Biochemist: The target is the ribonuclease VapC from cyanobacteria (Cyanophyceae), possibly just one domain of it. The site is a mostly helical surface with adjoining loops, and the binder is a nanobody.

Target: MTYLLDSNVCIRLINNSSRAVTTRLAAQQPEDIYVSTITQLELYYGAYRSAQHSRNLEILQRFFSQFTIISLEPETARVAGRIRAELAAIGKPIGPNDLQIAAIAVANNLILVTHNVREFNRVNGLLLEDWDQEEA

Starting nanobody: QVQLVESGGGLVQAGGSLRLSCVVSGSVSRPLAMGWYRQAPGKQRELVAAINSFGNTNYVDSVKGRFTISKDNAKKTVYLQMNSLKPEDTADYFCNLVWAGGSGGEVWGQGTQVTVSS

Structure prediction before any mutation:
């Protein structure tokens, strides 16, 4: 199973705010875990806004070094365009960063790990897991 | 094999202090978090405090301001400093380690008893 982590899941891992997410990550091979450059953008923005720039940047560098980094490739942009058009047609658009994350997951057959299931459930062809829930 | 050995438990009067230690024997390739959990008789085990590889901590609300988790990487040891102890803190205290490894690594210590008398 190969996974793409959303930005909030990464924040929970870094901040140690969810045992469930940490335990589920421990069960995976490191090479099966992806983080997008979109998530990097969001977390670097948070670090530069913080009072502890240097500390938070060092933490992010260490955190990201553990995973495979993936970006929106030109061919994935076509998938993003399709998803955006489909959601617009039903009047339920998605945020632009979430759109790009969803498109990366769909195009690369990755399971998106997110707690924001309601927003991402609208995307056709997107597989989701919510690691913040207790296992059944 | 990775093993955790807790120490520092005992009997203490309310308002007193204890320091728990958890020594890691063996090694793991990528530790993610260590923590202290407690279990009172007839109750479920609950998180008390955790610290991850970035030094970020998490505490259950009932111990915030009274307990402090810390680690000494050179000694492969995690500490729980427990101040202003209350009878409600009476429990078995267990150390936990979680590491990344594909098969998923989690190990528990055997526990150390803390008893807080009024």
């Amino acid at each position: 199973m190969t996974y793409l982590l959303d930005s909030n899941v990464c924040i929970r891992l870094i901040n140690n705010s969810s045992r469930a997410v940490t335990t589920r990550l421990a069960a995976q091979q490191p090479e099966d875990i992806y983080v997008s450059t979109i998530t990097q953008l969001e977390l670097y923005y948070g670090a530069y806004r913080s009072a502890q720039h240097s500390r938070n940047l060092e933490i992010l560098q260490r955190f990201f070094s553990q995973f495979t980094i993936i970006s929106l490739e030109p061919e994935t942009a076509r998938v993003a365009g399709r998803i955006r058009a489909e959601l617009a047609a039903i009047g339920k658009p998605i945020g632009p960063n979430d759109l790009q994350i969803a498109a990366i997951a769909v195009a690369n057959n990755l399971i998106l790990v997110t707690h924001n299931v309601r927003e991402f459930n609208r995307v056709n062809g997107l597989l989701l897991e919510d690691w913040d829930q207790e296992e059944a | 094999q990775v093993q955790l050995v807790e120490s520092g438990g005992g009997l203490v009067q309310a308002g007193g202090s204890l320091r728990l230690s958890c020594v890691v024997s063996g090694s793991v390739s990528r530790p993610l978090a260590m923590g202290w959990y407690r279990q009172a008789p007839g109750k479920q085990r609950e998180l008390v405090a955790a610290i991850n590889s970035f030094g970020n901590t998490n505490y259950v609300d009932s111990v915030k301001g009274r307990f402090t988790i810390s680690k000494d990487n050179a000694k492969k040891t995690v500490y729980l400093q427990m101040n202003s102890l209350k009878p409600e803190d009476t429990a078995d205290y267990f150390c936990n380690l979680v590491w990344a490894g594909g098969s998923g690594g989690e190990v528990w210590g055997q526990g150390t008893q803390v008893t807080v008398s009024s």

How do they meet?

Structural biologist: All structures and outcomes here are computed, not measured. Numbering runs sequentially along each chain, without an antibody scheme. The binder's CDR2 hydrogen-bonds to the target's backbone at Leu13, Ile14 and Asn16, and its Phe54 rests against Ile14, Ile59, Arg62 and Phe63. The binder's Tyr37 and Glu106 engage target Arg19.

Biochemist: Imagine T57R with N58Q, in CDR2. Thr57 grazes target Asn15 and Asn16, while Asn58 hydrogen-bonds to the Asn16 backbone. How would affinity compare?

Structural biologist: It is predicted to be far lower, with no reliable binding arrangement. The longer glutamine may overshoot that backbone, but arginine could also be responsible.

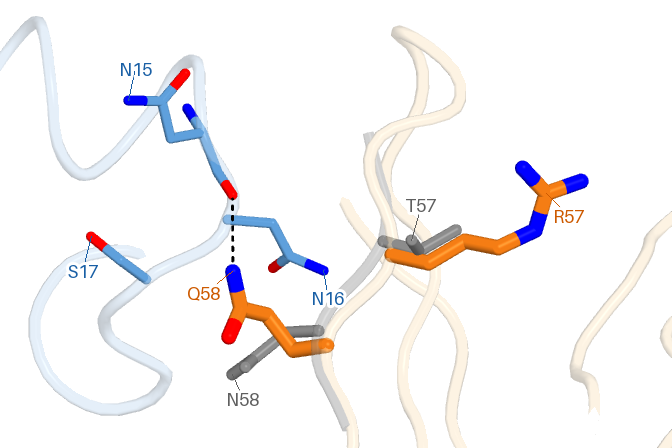
N58Q and T57R near Asn15, Asn16 and Ser17, with old side chains gray, new ones orange and target residues blue. Each close-up shows one of several predicted models, with close polar atoms joined by dashes; some don't hold up in repeat predictions, and the text doesn't count them.

Biochemist: Are T57S and G104E expected to increase affinity? Thr57 has only those light contacts, and Gly104 in CDR3 brushes target Ala26 and Ala27.

Structural biologist: No, a large decrease is expected, and the complex is uncertain. Such faint original contacts don't explain it.

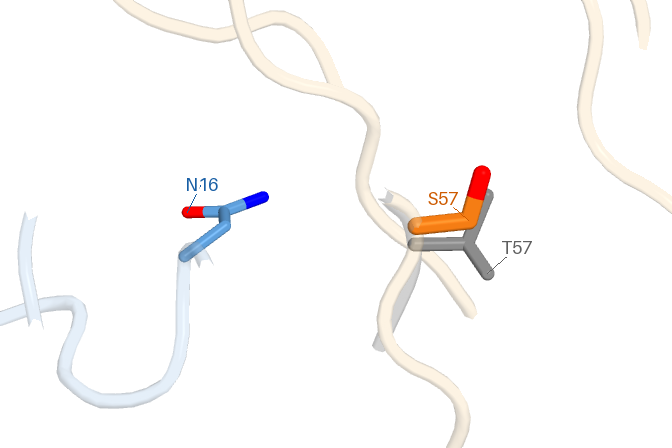
T57S beside target Asn16.

Biochemist: Take R30L with S53P. Arg30 in CDR1 lies against target Gln66 and hydrogen-bonds to it, while the Ser53 backbone bonds to target Arg62. Stronger or weaker?

Structural biologist: Much weaker, by prediction, with no convincing placement. Leucine's side chain cannot hydrogen-bond and proline may distort CDR2, though their effects can't be separated.

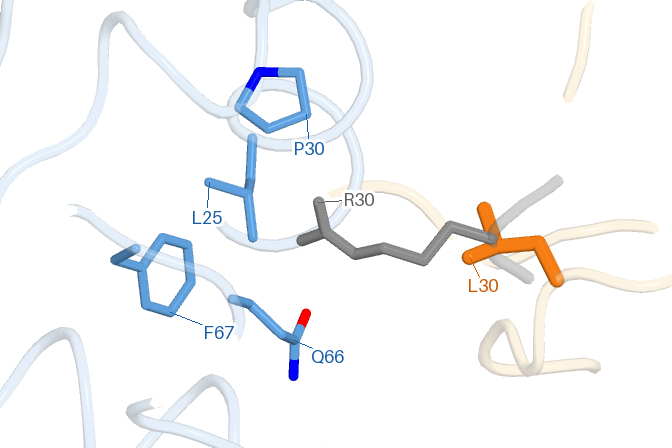
R30L, overlaid on the earlier pose, near target Leu25, Pro30, Gln66 and Phe67.

Biochemist: Would R30N alone, at that same Gln66 contact, make a stronger or weaker candidate?

Structural biologist: A far weaker one, the prediction suggests, again without dependable docking. Asparagine is polar but may lack arginine's reach.

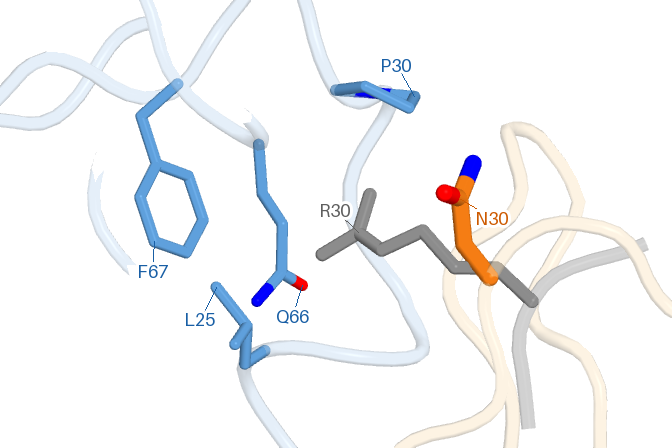
R30N near target Leu25, Pro30, Gln66 and Phe67.

Biochemist: Would S53I alone be a step backward? Serine's link to Arg62 runs through its backbone.

Structural biologist: Yes, predicted binding worsens sharply, and no clear pose emerges. Isoleucine keeps the same backbone groups, so any disturbance in this design is probably indirect.

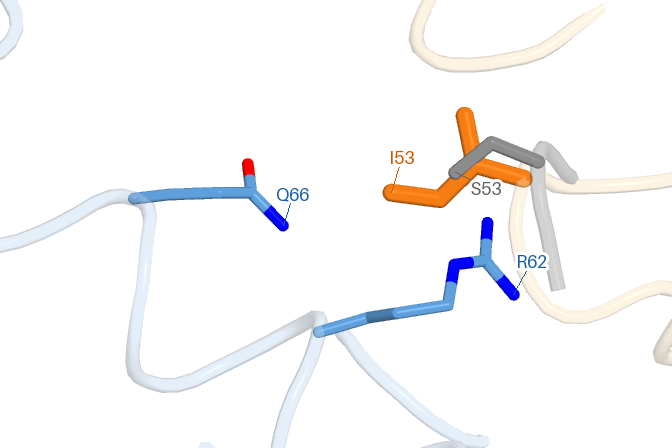
S53I, overlaid on the earlier pose, beside target Arg62 and Gln66.

Biochemist: Suppose the only difference is A100L, in CDR3, where alanine just reaches target Ala26. How does affinity compare?

Structural biologist: It is predicted to be higher, so this becomes the running best. Leu100 nestles against target Leu25, Gln28, Pro30 and Phe67, probably covering a largely nonpolar patch that alanine cannot. The binder's Gly101 gains a backbone hydrogen bond to Gln29, although its Arg30 leaves Gln66 and its Leu32 leaves Thr22.

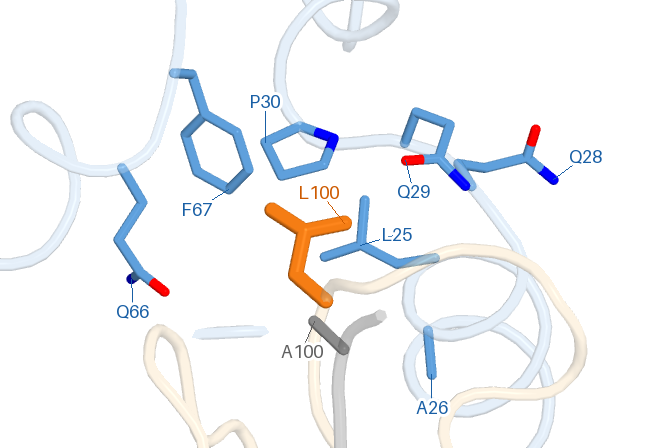
A100L among target Leu25, Gln28, Pro30 and Phe67.

Biochemist: With Leu100 in place, should S53I plus G104D increase affinity? Ser53 still bonds to Arg62, and Gly104 has no lasting target contact.

Structural biologist: No, a decrease is expected. Ile53 only skims Arg62 and Gln66, and Asp104 finds no steady partner. The lost hydrogen bond may matter here, but so may restricting a flexible glycine.

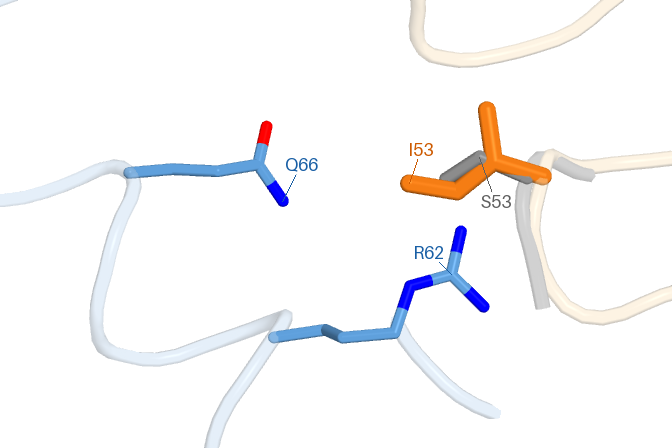
S53I beside target Arg62 and Gln66.

Biochemist: Consider R30V, L32M and S103D. In CDR1, Arg30 now leans on target Pro30, and Leu32 on Leu25 and Ala26. Ser103 in CDR3 grazes Ala27 and Gln29. Stronger or weaker?

Structural biologist: Far weaker in the model, with no trustworthy arrangement. Altering two CDR1 contacts may loosen the packing, though the aspartate could contribute.

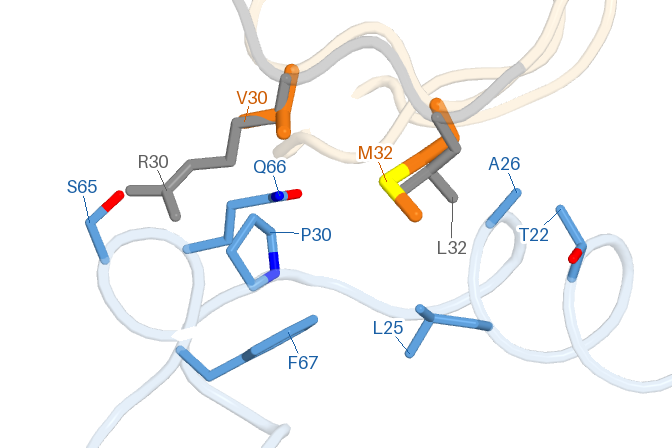
L32M and R30V near target Leu25, Ala26, Pro30 and Gln66.

Biochemist: What sort of candidate does E106P make? In the running best, this CDR3 glutamate only brushes target Thr23.

Structural biologist: A much weaker one, computationally. Pro106 makes no steady contact, and the binder's Gly101 and Gly102 lose backbone hydrogen bonds to Gln29 and Gln28, respectively. Proline probably reshapes the loop, disturbing contacts several residues away.

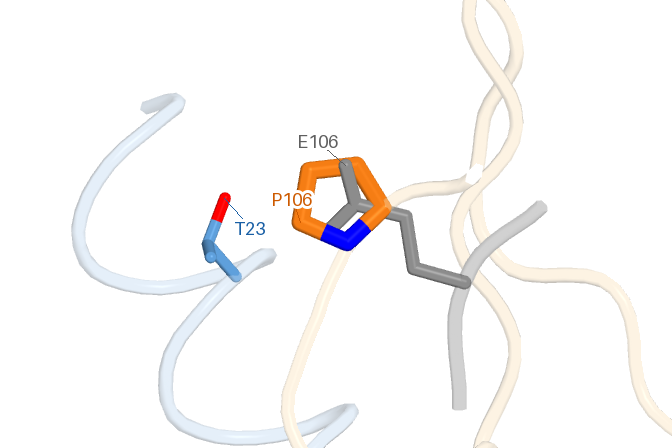
E106P beside target Thr23.

Biochemist: Would R30T, L32D and N56Y set us back? Arg30 and Leu32 have those CDR1 contacts. Asn56 in CDR2 lies against target Asn15, bonds to the Ile14 backbone, and bonds to Asn16 through its own backbone.

Structural biologist: Yes, predicted binding falls steeply, leaving the complex ill-defined. Placing a charge against nonpolar Leu25 and replacing Asn56's amide are both plausible costs, but no change is isolated.

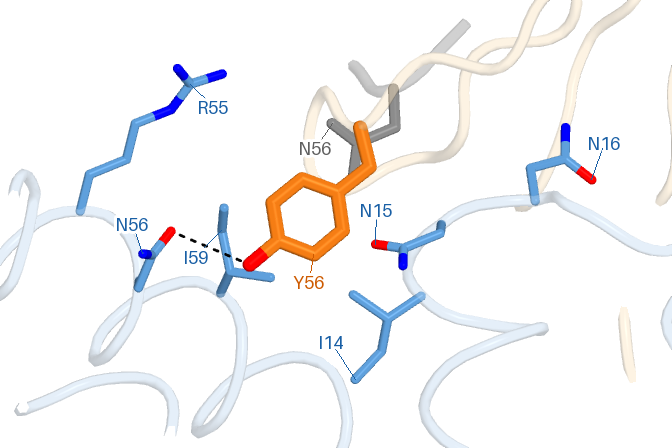
N56Y near the target's Ile14, Asn15, Asn16, Arg55 and Ile59.

Biochemist: Picture V98L with S103K, both in CDR3. Val98 scarcely reaches target Thr22 and Ala26, and Ser103 grazes Ala27 and Gln29. What happens to affinity?

Structural biologist: It is predicted to be much higher, making this the running best. Leu98 fits against Arg19, Thr22, Thr23 and Ala26, and the binder's Asn96 gains a hydrogen bond to Arg19. Lys103 stays as peripheral as serine. Leucine's extra reach along the helix is an appealing explanation, but the credit belongs to the pair.

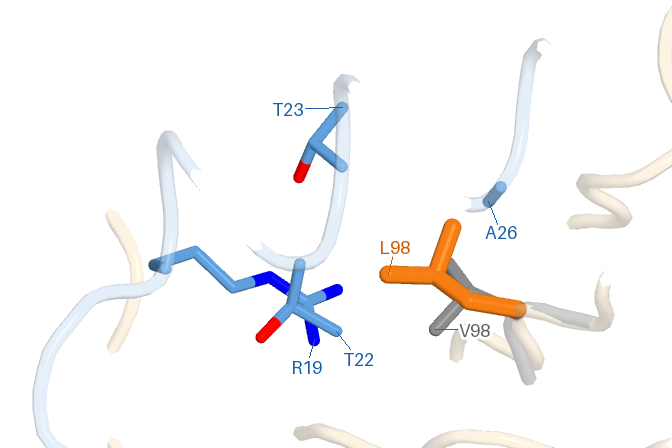
V98L against target Arg19, Thr22, Thr23 and Ala26.

Biochemist: Are N56D, T57S and L98F expected to raise affinity? Asn56 holds target Ile14 through Asn16, Thr57 brushes Asn16, and Leu98 has that new packing.

Structural biologist: No, a large drop is expected, without a credible pose. Aspartate cannot donate asparagine's side-chain hydrogen bond, and phenylalanine may crowd the helix. Either could matter, as could the serine.

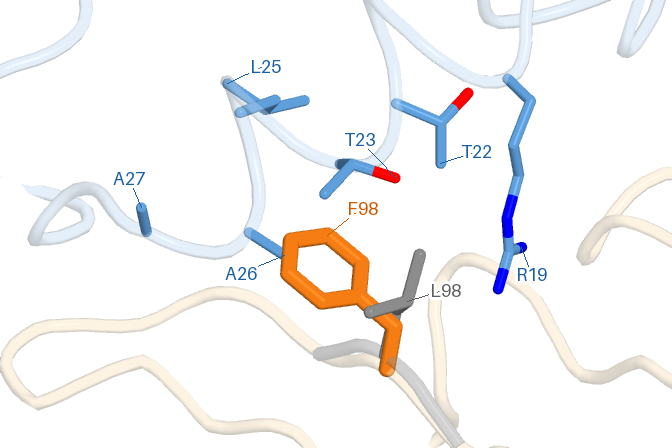
L98F, overlaid on the earlier pose, near target Arg19, Thr22, Thr23 and Ala26.

Biochemist: Now N52Q, N56Y and L100F. Asn52 in CDR2 bonds to the target's Leu13 and Ile14 backbone and touches Asn16. Asn56 holds the same stretch, and Leu100 covers the Leu25 patch. Stronger or weaker?

Structural biologist: Much weaker, as modelled. Gln52 keeps only the Leu13 bond. Tyr56 lies against Ile14, Asn15 and Ile59 and bonds to Asn15, but loses asparagine's hydrogen bonds. Phe100 retains Leu25, Pro30 and Phe67 but not Gln28.

Elsewhere, the binder's Ser53 bonds to Gln66, Gly101 bonds to Ala26, and Glu106 forms a salt bridge with Arg19. However, its Tyr37 and Leu47 stop packing against Arg19, and Ala50 loses its bond to Asn16. The gains apparently cannot replace CDR2's close fit to the target backbone.

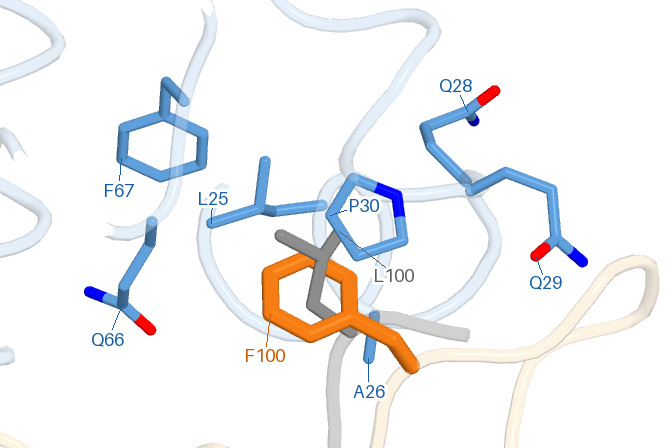
L100F near target Leu25, Gln28, Pro30 and Phe67.

Biochemist: Would R30F with F54D be a stronger or weaker candidate? Arg30 rests on target Pro30, and Phe54 on Ile14, Ile59, Arg62 and Phe63.

Structural biologist: Far weaker, the prediction suggests, with no settled placement. Aspartate likely suits that largely hydrophobic surface poorly despite the nearby arginine, although R30F may share the blame.

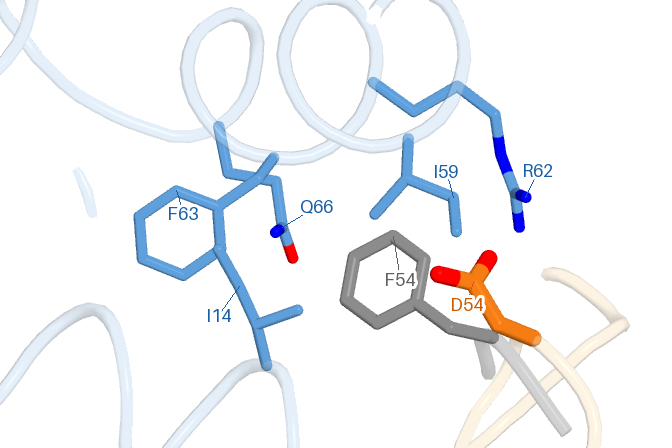
F54D, overlaid on the earlier pose, near target Ile14, Ile59, Arg62 and Phe63.

Biochemist: Would A33S, S53I and W99E be a step backward? Ala33 in CDR1 grazes target Arg19 and Thr22, Ser53 bonds to Arg62, and Trp99 in CDR3 brushes Ala26.

Structural biologist: No, a predicted step forward, and the new running best. Ser33 hydrogen-bonds to Arg19, while Ile53 only skims Arg62 and Gln66, and Glu99 skims Ala26. The binder's Gly101 gains a backbone bond to Ala26 and Glu106 settles against Thr23, though Tyr37 stops packing against Arg19 and Leu100 leaves Phe67.

The new hydroxyl may help, but nothing isolates it. S53I appeared in poorer mutants earlier, so it may be tolerated here rather than helpful.

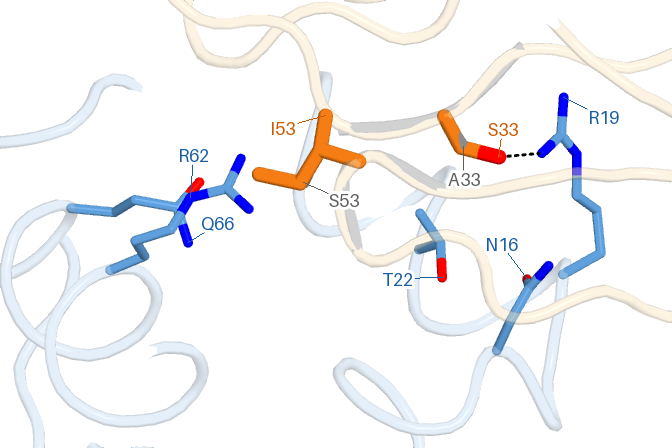
A33S and S53I near target Arg19, Thr22, Arg62 and Gln66.

Biochemist: Which design is best overall?

Structural biologist: That last mutant, carrying A33S, S53I, V98L, W99E, A100L and S103K. Its modelled interface is confident, and it is predicted to bind far better than the starting nanobody.

Final sequence: QVQLVESGGGLVQAGGSLRLSCVVSGSVSRPLSMGWYRQAPGKQRELVAAINIFGNTNYVDSVKGRFTISKDNAKKTVYLQMNSLKPEDTADYFCNLLELGGKGGEVWGQGTQVTVSS

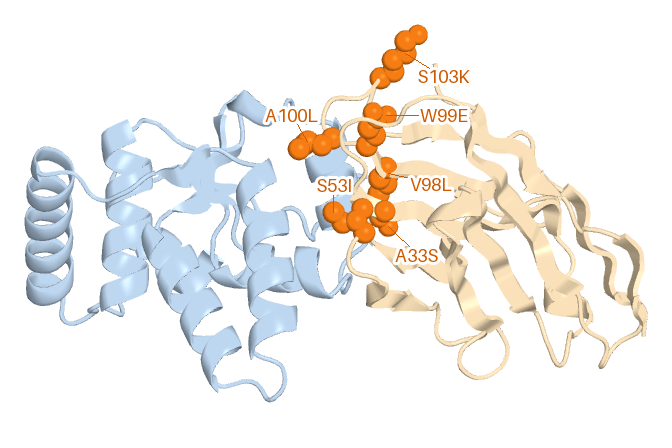
The final complex, with the target pale blue, the binder pale orange and side chains that differ from the start as orange spheres.

Biochemist: What does this target want from a binder?

Structural biologist: The predictions favor short amides at binder positions 52, 56 and 58, bonding to the target backbone at Leu13, Ile14 and Asn16, with aromatic Phe54 against Ile14, Ile59 and Phe63. They favor leucines at 32, 98 and 100 along the target surface from Arg19 to Pro30, and hydrogen-bonding partners for Arg19 in the binder's Ser33, Tyr37 and Asn96. The binder's Arg30 is worth keeping, since every mutant replacing it fares poorly.

They disfavor proline at 106, probably because CDR3 must present its backbone to the target. They also caution against altering CDR2's asparagines or Thr57, putting charges at 32 or 54, and enlarging Leu98 or Leu100 to phenylalanine, though those warnings all come from combined changes.